# Substitutions in a minibinder against a Flavobacteriales T9SS C-terminal target domain-containing protein

Target sequence: MKKICFFLLAQISIFTWAQKVDTLSLATEKIRSINLPDTLREISALEFDDRSTETQPLFWGLNDSQNKNEIYLFDGNNGKIVQTLILEGADNFDWEEITQDENFLYIGDFGNNLGSRQNLSIFMIEKKDIDPKKEIQKISYTTLSFYYPEQTSYQIKNRANNFDLEAFFAYNGKLHLFTKEWESLQTTHYTIDPKITTKQAAKKIETFPINYLVTAAFISEHQETAGVYLLGYTKEGIAFLNWFTIPENSEKFFSADRIISLPLGFVVDWGQLEGVSVNPQRKEICVSGEEINYKGLSAKQQMHCFPAEIVIK

Starting binder: SEFSERFMRKLRELKRQFPGDERVRKMVEKFEKAFEESSTEEERERVAFLFNGWEQYVRFRDRQRRRRRRR

Structure prediction before any mutation:
């Protein structure tokens, strides 16, 4: 008998394409951790340095507000400081991040927990002026100034505003900022042009419902580590890493073809994570955590590295 | 107090649900100590708030491990 083959019609659904964020997990056996010296107790930034070799990775680190006006190059195997740059005449008002392009190191003095700053700035150091033979070097810099046109009030709202900033990177001739939004728990992507020497309006590009406080960002264009990396933690102290594919002809990173969320864990196990960088030579993601000590819930300042392949699938 | 009793019960329950997990045991002990050393209700509430976040992570990690063990 015939029959059944003609009675099933698939319903045609209208596709609403929405971005899917895939959540992965990190096996703790794959994490390599090193202690950082007391000099970096409040480490707020991490940046892989071009002088690195596969056997001696080197990273720039810095401390946040009211620390010295210094950045430190350290050995990624053991935390030893190998060079200190002193930014001659600068104040560390609230340094939060370091990034680079081919010719410059950039240091973000733009922490804004109070939401009242009108002096947001970025220091630019010419890489050619860095002398690798000096363990301690005073170095000159230039300063970029910027503001958010969307910020209409500068009344103090300590950790209750959306214009705090701890994350940026250089990419394709621009600096890309990712806000630490205490109130909305989104992140807003802004750009500034480092060739503009007058105070400039940061250009709003896009927002993303990141659902944590963004504390660091990094971009890698190397094939086996390629992507945009965002790092931060929830108010409850759970750290996350997000990875985004890089779009081919767009600066809208949040429209990425693929987005990964990687819960890292509790900040007491990791430190207060505020730095992220990629080591393309070892194909590792490295995050740095500053010291935490609250009633015996403690972590030392450390750098933690794990294989980039965990997130790049 | 009622709040303190509920918190201590949550600590014991988490240890019970993850027997032999040394990291869970050690962290529960740290939270218990931090709670007992707190001298204000605000401090106790902060310890409990941090514990709730850490508990959510522990349960997330357990769910991910179970998914990887399926046949």
């Amino acid at each position: 008998m015939k029959k059944i083959c003609f009675f099933l019609l698939a319903q045609i659904s209208i596709f609403t394409w929405a971005q899917k964020v895939d959540t992965l997990s990190l096996a703790t056996e794959k994490i390599r951790s090193i202690n950082l010296p007391d000099t970096l107790r409040e480490i707020s930034a991490l940046e892989f340095d071009d002088r690195s070799t596969e056997t001696q990775p080197l990273f720039w680190g810095l401390n946040d507000s009211q620390n010295k006006n210094e950045i430190y190059l350290f050995d990624g195997n053991n935390g030893k400081i190998v060079q200190t740059l002193i930014l001659e005449g600068a104040d560390n008002f609230d340094w939060e991040e370091i990034t680079q392009d081919e010719n410059f190191l950039y240091i973000g003095d733009f922490g804004n927990n109070l939401g009242s700053r009108q002096n947001l700035s970025i220091f630019m150091i010419e890489k050619k002026d860095i002398d690798p033979k000096k363990e301690i070097q005073k170095i000159s810099y230039t300063t970029l100034s910027f503001y958010y046109p969307e910020q209409t009030s500068y009344q103090i709202k300590n950790r209750a505003n959306n214009f705090d900033l701890e994350a940026f990177f250089a990419y394709n001739g621009k600096l890309h900022l990712f806000t630490k939004e205490w109130e909305s728990l989104q992140t807003t992507h802004y750009t500034i042009d480092p060739k503009i020497t007058t105070k400039q309006a940061a250009k709003k590009i896009e927002t993303f419902p990141i659902n944590y406080l963004v504390t660091a960002a990094f971009i890698s264009e190397h094939q086996e580590t390629a992507g945009v990396y965002l790092l931060g933690y929830t108010k409850e102290g759970i750290a996350f890493l997000n990875w985004f594919t890089i779009p081919e002809n767009s600066e809208k990173f949040f429209s990425a073809d693929r987005i990964i969320s990687l819960p890292l864990g509790f900040v007491v196990d990791w430190g207060q994570l505020e730095g992220v960088s990629v080591n393309p030579q070892r194909k590792e993601i490295c995050v740095s955590g500053e010291e935490i000590n609250y009633k015996g819930l403690s972590a030392k300042q450390q750098m933690h590295c794990f294989p980039a392949e965990i997130v790049i699938k | 107090s009622e709040f303190s009793e509920r918190f201590m019960r949550k600590l014991r329950e988490l240890k019970r649900q993850f027997p032999g997990d040394e990291r869970v045991r050690k962290m529960v002990e740290k939270f218990e100590k931090a709670f007992e050393e707190s001298s204000t209700e605000e401090e106790r509430e902060r310890v409990a708030f941090l514990f709730n976040g850490w508990e959510q992570y522990v349960r997330f990690r357990d769910r991910q491990r179970r998914r990887r063990r399926r046949r």

The target is a T9SS C-terminal target domain-containing protein from Flavobacteriales, possibly a single domain of it. The site includes hydrophobic strand residues (I238, P263, L264, F266, Y294, L297), flanked by loops carrying T23, S25, K235, E236 and K295. The 71-residue binder meets it with helices 2 and 3. All structures and binding outcomes here are predictions, with no affinity measurements behind them.

## Round 1: A34Q and E43K

Binder A34, in helix 2, packs against target L297, and E43, in helix 3, forms a salt bridge with target K295. The variant is far less likely to bind, by the model, and has no reliable pose. Glutamine may crowd L297, or lysine may repel K295; the pairing leaves this open.

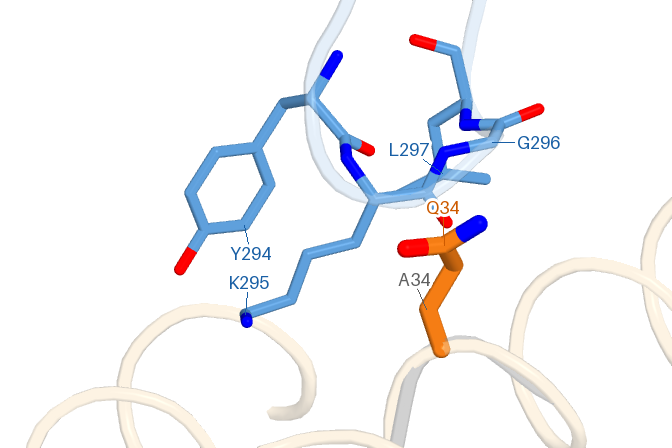
A34Q, overlaid on the earlier pose near target K295 and L297, with the old side chain gray, the new one orange and target residues blue. Here and below, any dashes link polar atoms that lie close in one sampled model; a bond that most other predictions lack is treated as absent in the text.

## Round 2: F31S and E43F

Binder F31, in helix 2, lies against target F266 and L297, while E43 pairs with target K295. Predicted binding is far worse, and the complex cannot be placed with confidence. Serine plausibly strips hydrophobic cover from the site, although E43F may contribute.

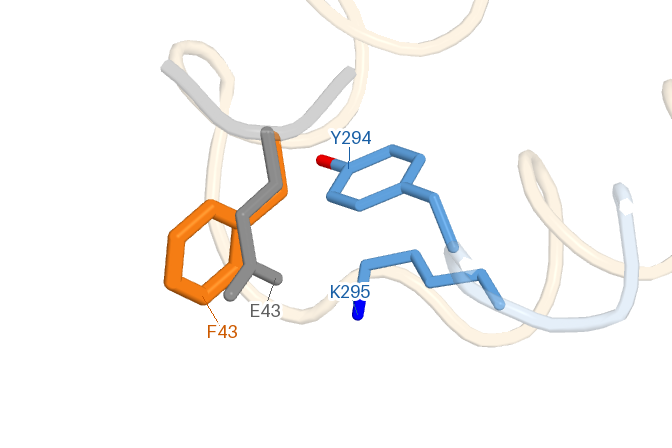
E43F, overlaid on the earlier pose near target Y294 and K295.

## Round 3: K30R and F60W

Binder K30, in helix 2, grazes target G296 and L297, and F60, in helix 3, rests on target T23 and P263. The pair is computed to be favorable and becomes the running best. R30 hydrogen-bonds to the backbone of target S298, and the larger W60 ring also reaches target S25. Either addition could explain the gain.

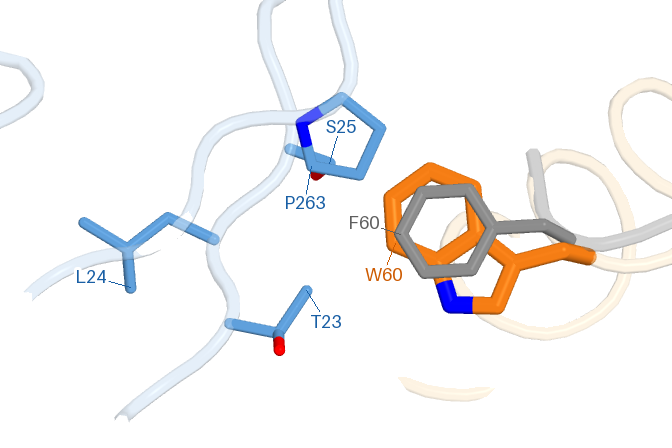
F60W beside target T23, S25 and P263.

## Round 4: W54L

Binder W54, in helix 3, packs against target F266. With leucine, the design is predicted to bind far worse and loses a dependable pose. Hydrophobicity alone seems insufficient here, and F266 may need an aromatic partner.

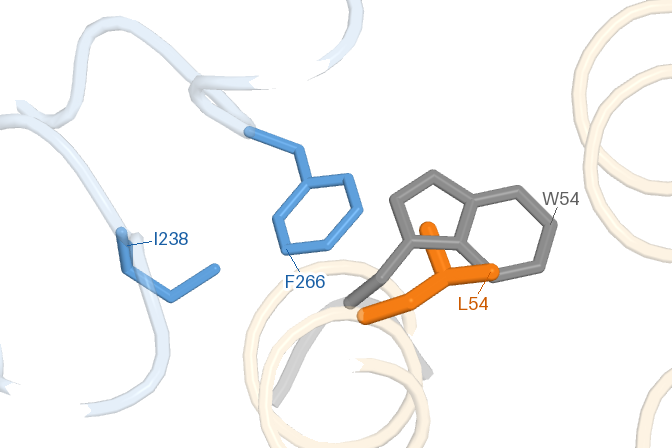
W54L beside target I238 and F266.

## Round 5: E43S and R68D

Binder E43 holds the salt bridge to target K295, and R68, late in helix 3, hydrogen-bonds to target S25. Predicted binding is about unchanged, so the running best stays. Both new residues only brush the target, and binder L50 loses contact with target F266. Neither polar interaction appears essential.

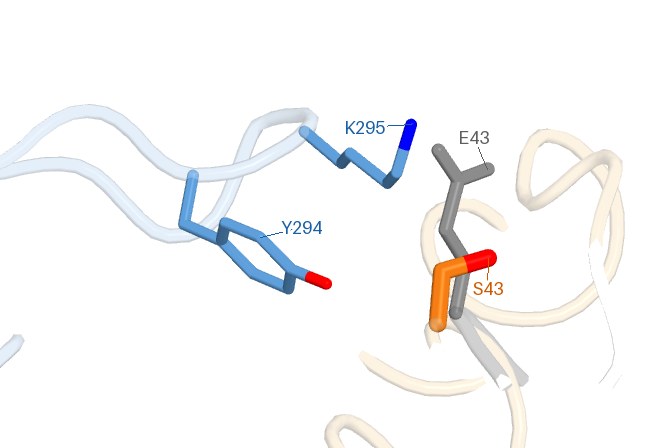
E43S beside target Y294 and K295.

## Round 6: F49M

Binder F49, in helix 3, lies against target K235 and E236. The substitution is computed to be neutral and is not kept. Methionine retains only the E236 contact, which binder L50 loses. This charged loop seems not to need an aromatic ring.

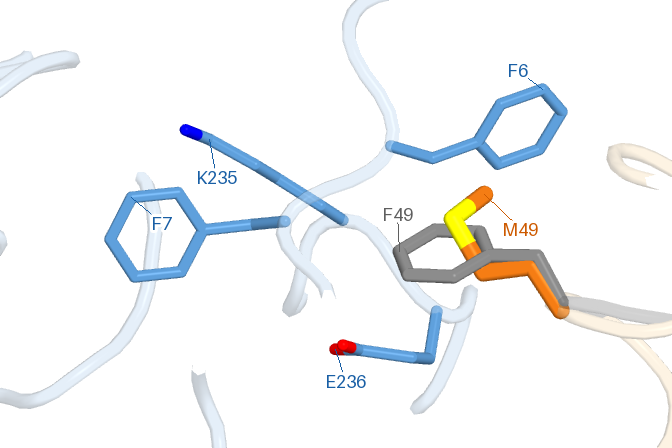
F49M near target K235 and E236, with the old binder overlaid on the new pose.

## Round 7: S38E and Y57V

Binder S38, in a loop, skims target K295. Y57, in helix 3, covers target I238, L264 and G265 and hydrogen-bonds to the L264 backbone. By the model, this variant is far less likely to bind. E38 gains a salt bridge to K295, but V57 trades L264 for target F266. Binder M27 loses target F266 and V268, and R30 loses its hydrogen bond. Despite some new packing elsewhere, the short valine may unsettle the interface, though its effect is not isolated.

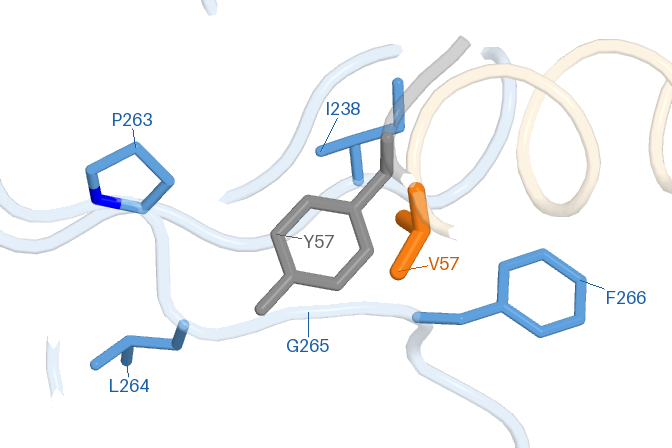
Y57V beside target I238, L264, G265 and F266.

## Round 8: R23E and R46I

Binder R23, in helix 2, lightly touches target T28, and R46, in helix 3, packs against target Y294. The pair is computed to be unfavorable and is dropped. E23 has no lasting contact, I46 still meets Y294, and binder R30 gains a salt bridge to target D269. These contacts do not explain the decline.

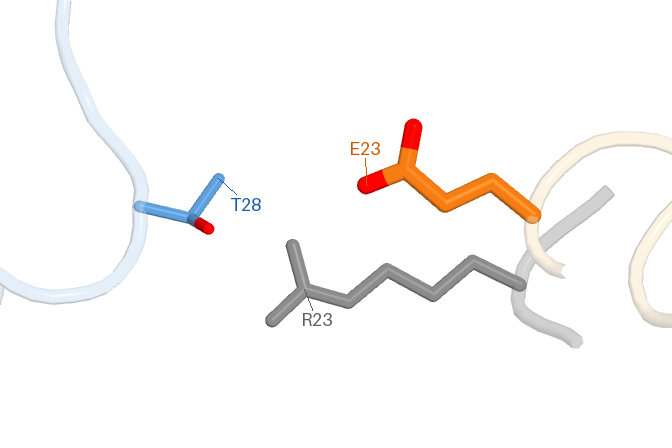
R23E near target T28.

## Round 9: A34E and R68K

Binder A34 sits against target K295 and L297, and R68 bonds to target S25. The design is predicted to bind far worse, with no trustworthy pose. Since position 68 tolerated aspartate in round 5, suspicion falls on E34. Like glutamine in round 1, it may be too large and polar to fit against L297.

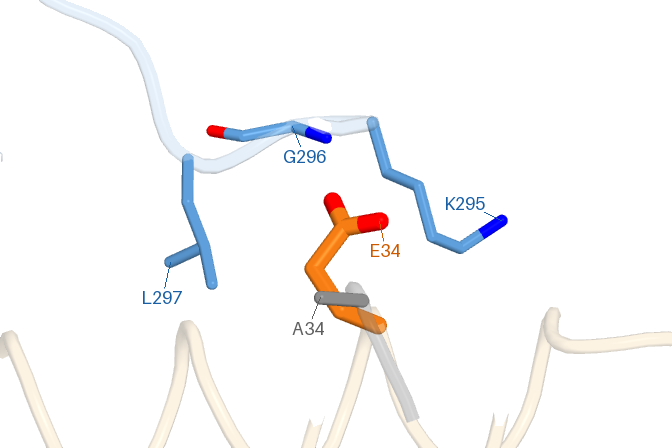
A34E beside target K295, G296 and L297.

## Round 10: F49S

Binder F49 again starts against target K235 and E236. With serine, the design is more likely to bind, by the model, and becomes the running best. S49 only grazes E236, and binder W60 loses target T23, so added contact is not the cause. A small polar residue may suit this charged loop better than greasy phenylalanine or methionine.

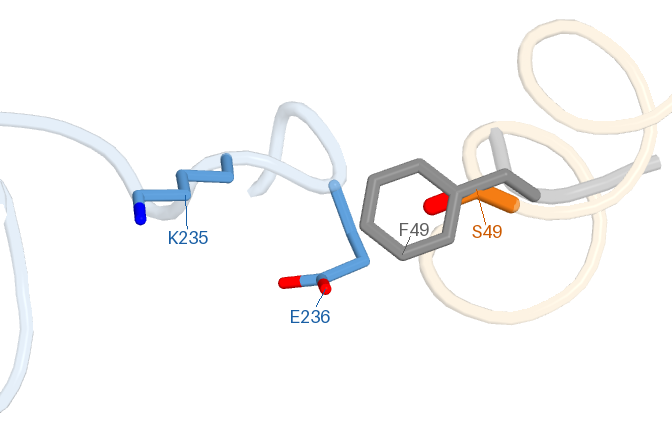
F49S beside target K235 and E236.

## Round 11: Y57F

Binder Y57 packs against target I238, L264 and G265, with its hydroxyl bonded to the L264 backbone. Predicted binding is much the same, and tyrosine stays. F57 lacks the hydrogen bond but keeps the packing and adds target F15. The ring appears to matter more than the hydroxyl.

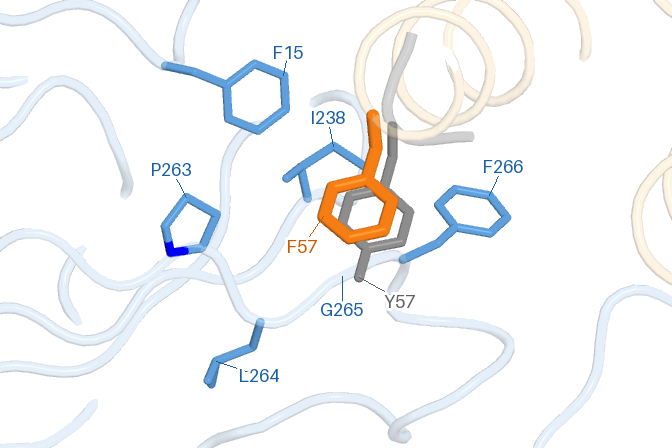
Y57F among target F15, I238, L264 and G265.

## Round 12: L50R and Y57F

Binder L50, in helix 3, contacts target E236 and F266, and Y57 lies on target I238, L264 and G265. The combination is computed to be strongly unfavorable. R50 reaches the same partners and F57 adds target P263, but binder E43 and R46 lose their packing on target K295 and Y294, respectively. Y57F alone was neutral, which implicates L50R, probably because it puts a charge against hydrophobic F266.

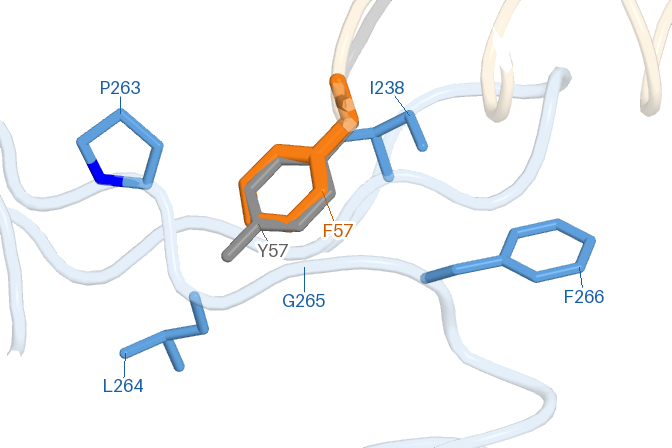
Y57F beside target I238, P263, L264 and G265.

## Round 13: E37K and W54Y

Binder E37, in helix 2, has only glancing contact with target K295, and W54 rests on target F266. The variant is predicted to bind better, and both substitutions are carried forward. K37 packs against K295, presumably through its aliphatic stem, while Y54 keeps an aromatic ring on F266, as leucine could not. Their separate effects are unresolved.

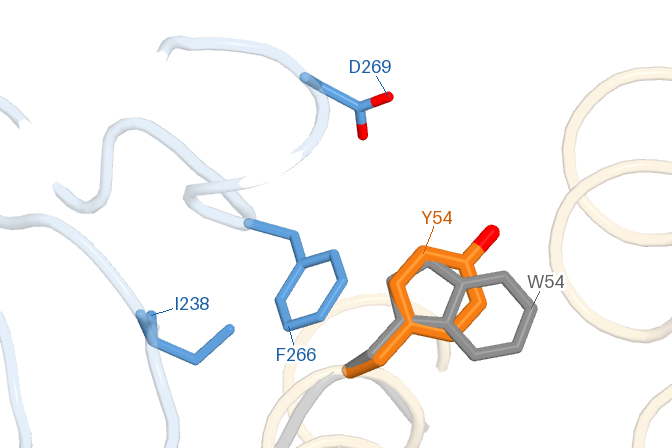
W54Y near target I238, F266 and D269.

## Round 14: F31L and Q56G

Binder F31 covers target F266 and L297, whereas Q56, in helix 3, has no persistent target contact. The model makes this variant more likely to bind, and it becomes the running best. L31 keeps both partners, G56 makes no steady contact, and binder V47 loses target Y294. Leucine evidently supplies enough hydrophobic bulk, but the contacts do not account for the gain.

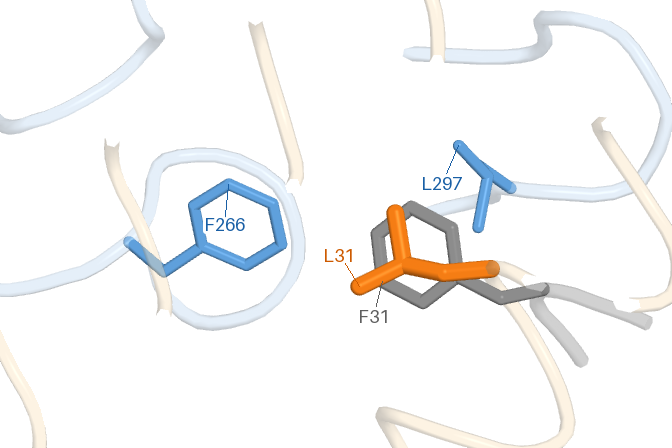
F31L beside target F266 and L297.

## Round 15: R23K and K37E

Binder R23 brushes target T28, and K37 packs against target K295. Predicted binding hardly moves, and the running best is retained. K23 has no stable contact, E37 only grazes K295, and binder R68 gains a hydrogen bond to the backbone of target S25. Reverting position 37 at little apparent cost hints that W54Y drove the gain in round 13.

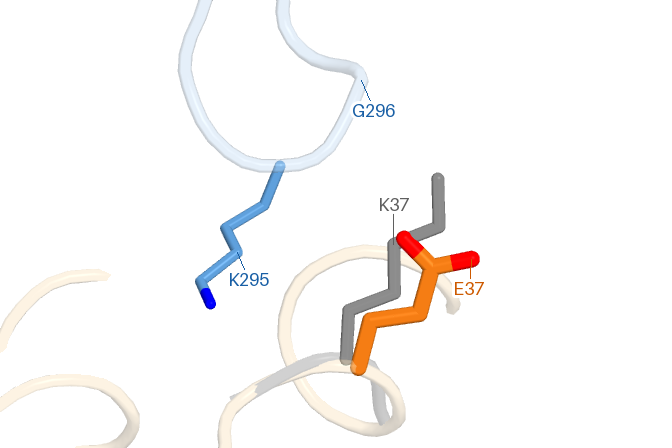
K37E beside target K295 and G296.

## The final design

The best design comes from round 14 and carries K30R, F31L, E37K, F49S, W54Y, Q56G and F60W. It is predicted to bind far better than the start, with a confidently modelled interface.

Final binder: SEFSERFMRKLRELKRQFPGDERVRKMVERLEKAFEKSSTEEERERVASLFNGYEGYVRWRDRQRRRRRRR

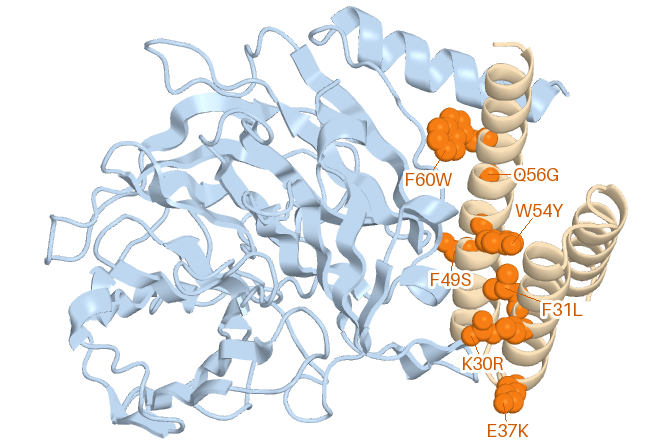
The final complex, with the target pale blue, the binder pale orange and side chains that differ from the start as orange spheres.

## What the target wants

The predictions favor hydrophobic cover around target F266 and L297, supplied by binder M27, L31, A34 and L50, with an aromatic residue at 54. They also favor a ring at binder 57, tyrosine or phenylalanine, over target I238, L264 and G265. At the edges, binder R30 bonding to the target S298 backbone and W60 lying on target P263 help as a pair. Binder R46 packs against target Y294 and bonds to the target K235 backbone. Beside target K235 and E236, small polar serine is preferred at binder 49, while the salt bridge to target K295 appears optional.

The predictions argue most clearly against leucine at binder 54 and arginine at 50. Larger polar residues at 34, serine at 31 and valine at 57 also look best avoided, although each was tested only alongside another substitution.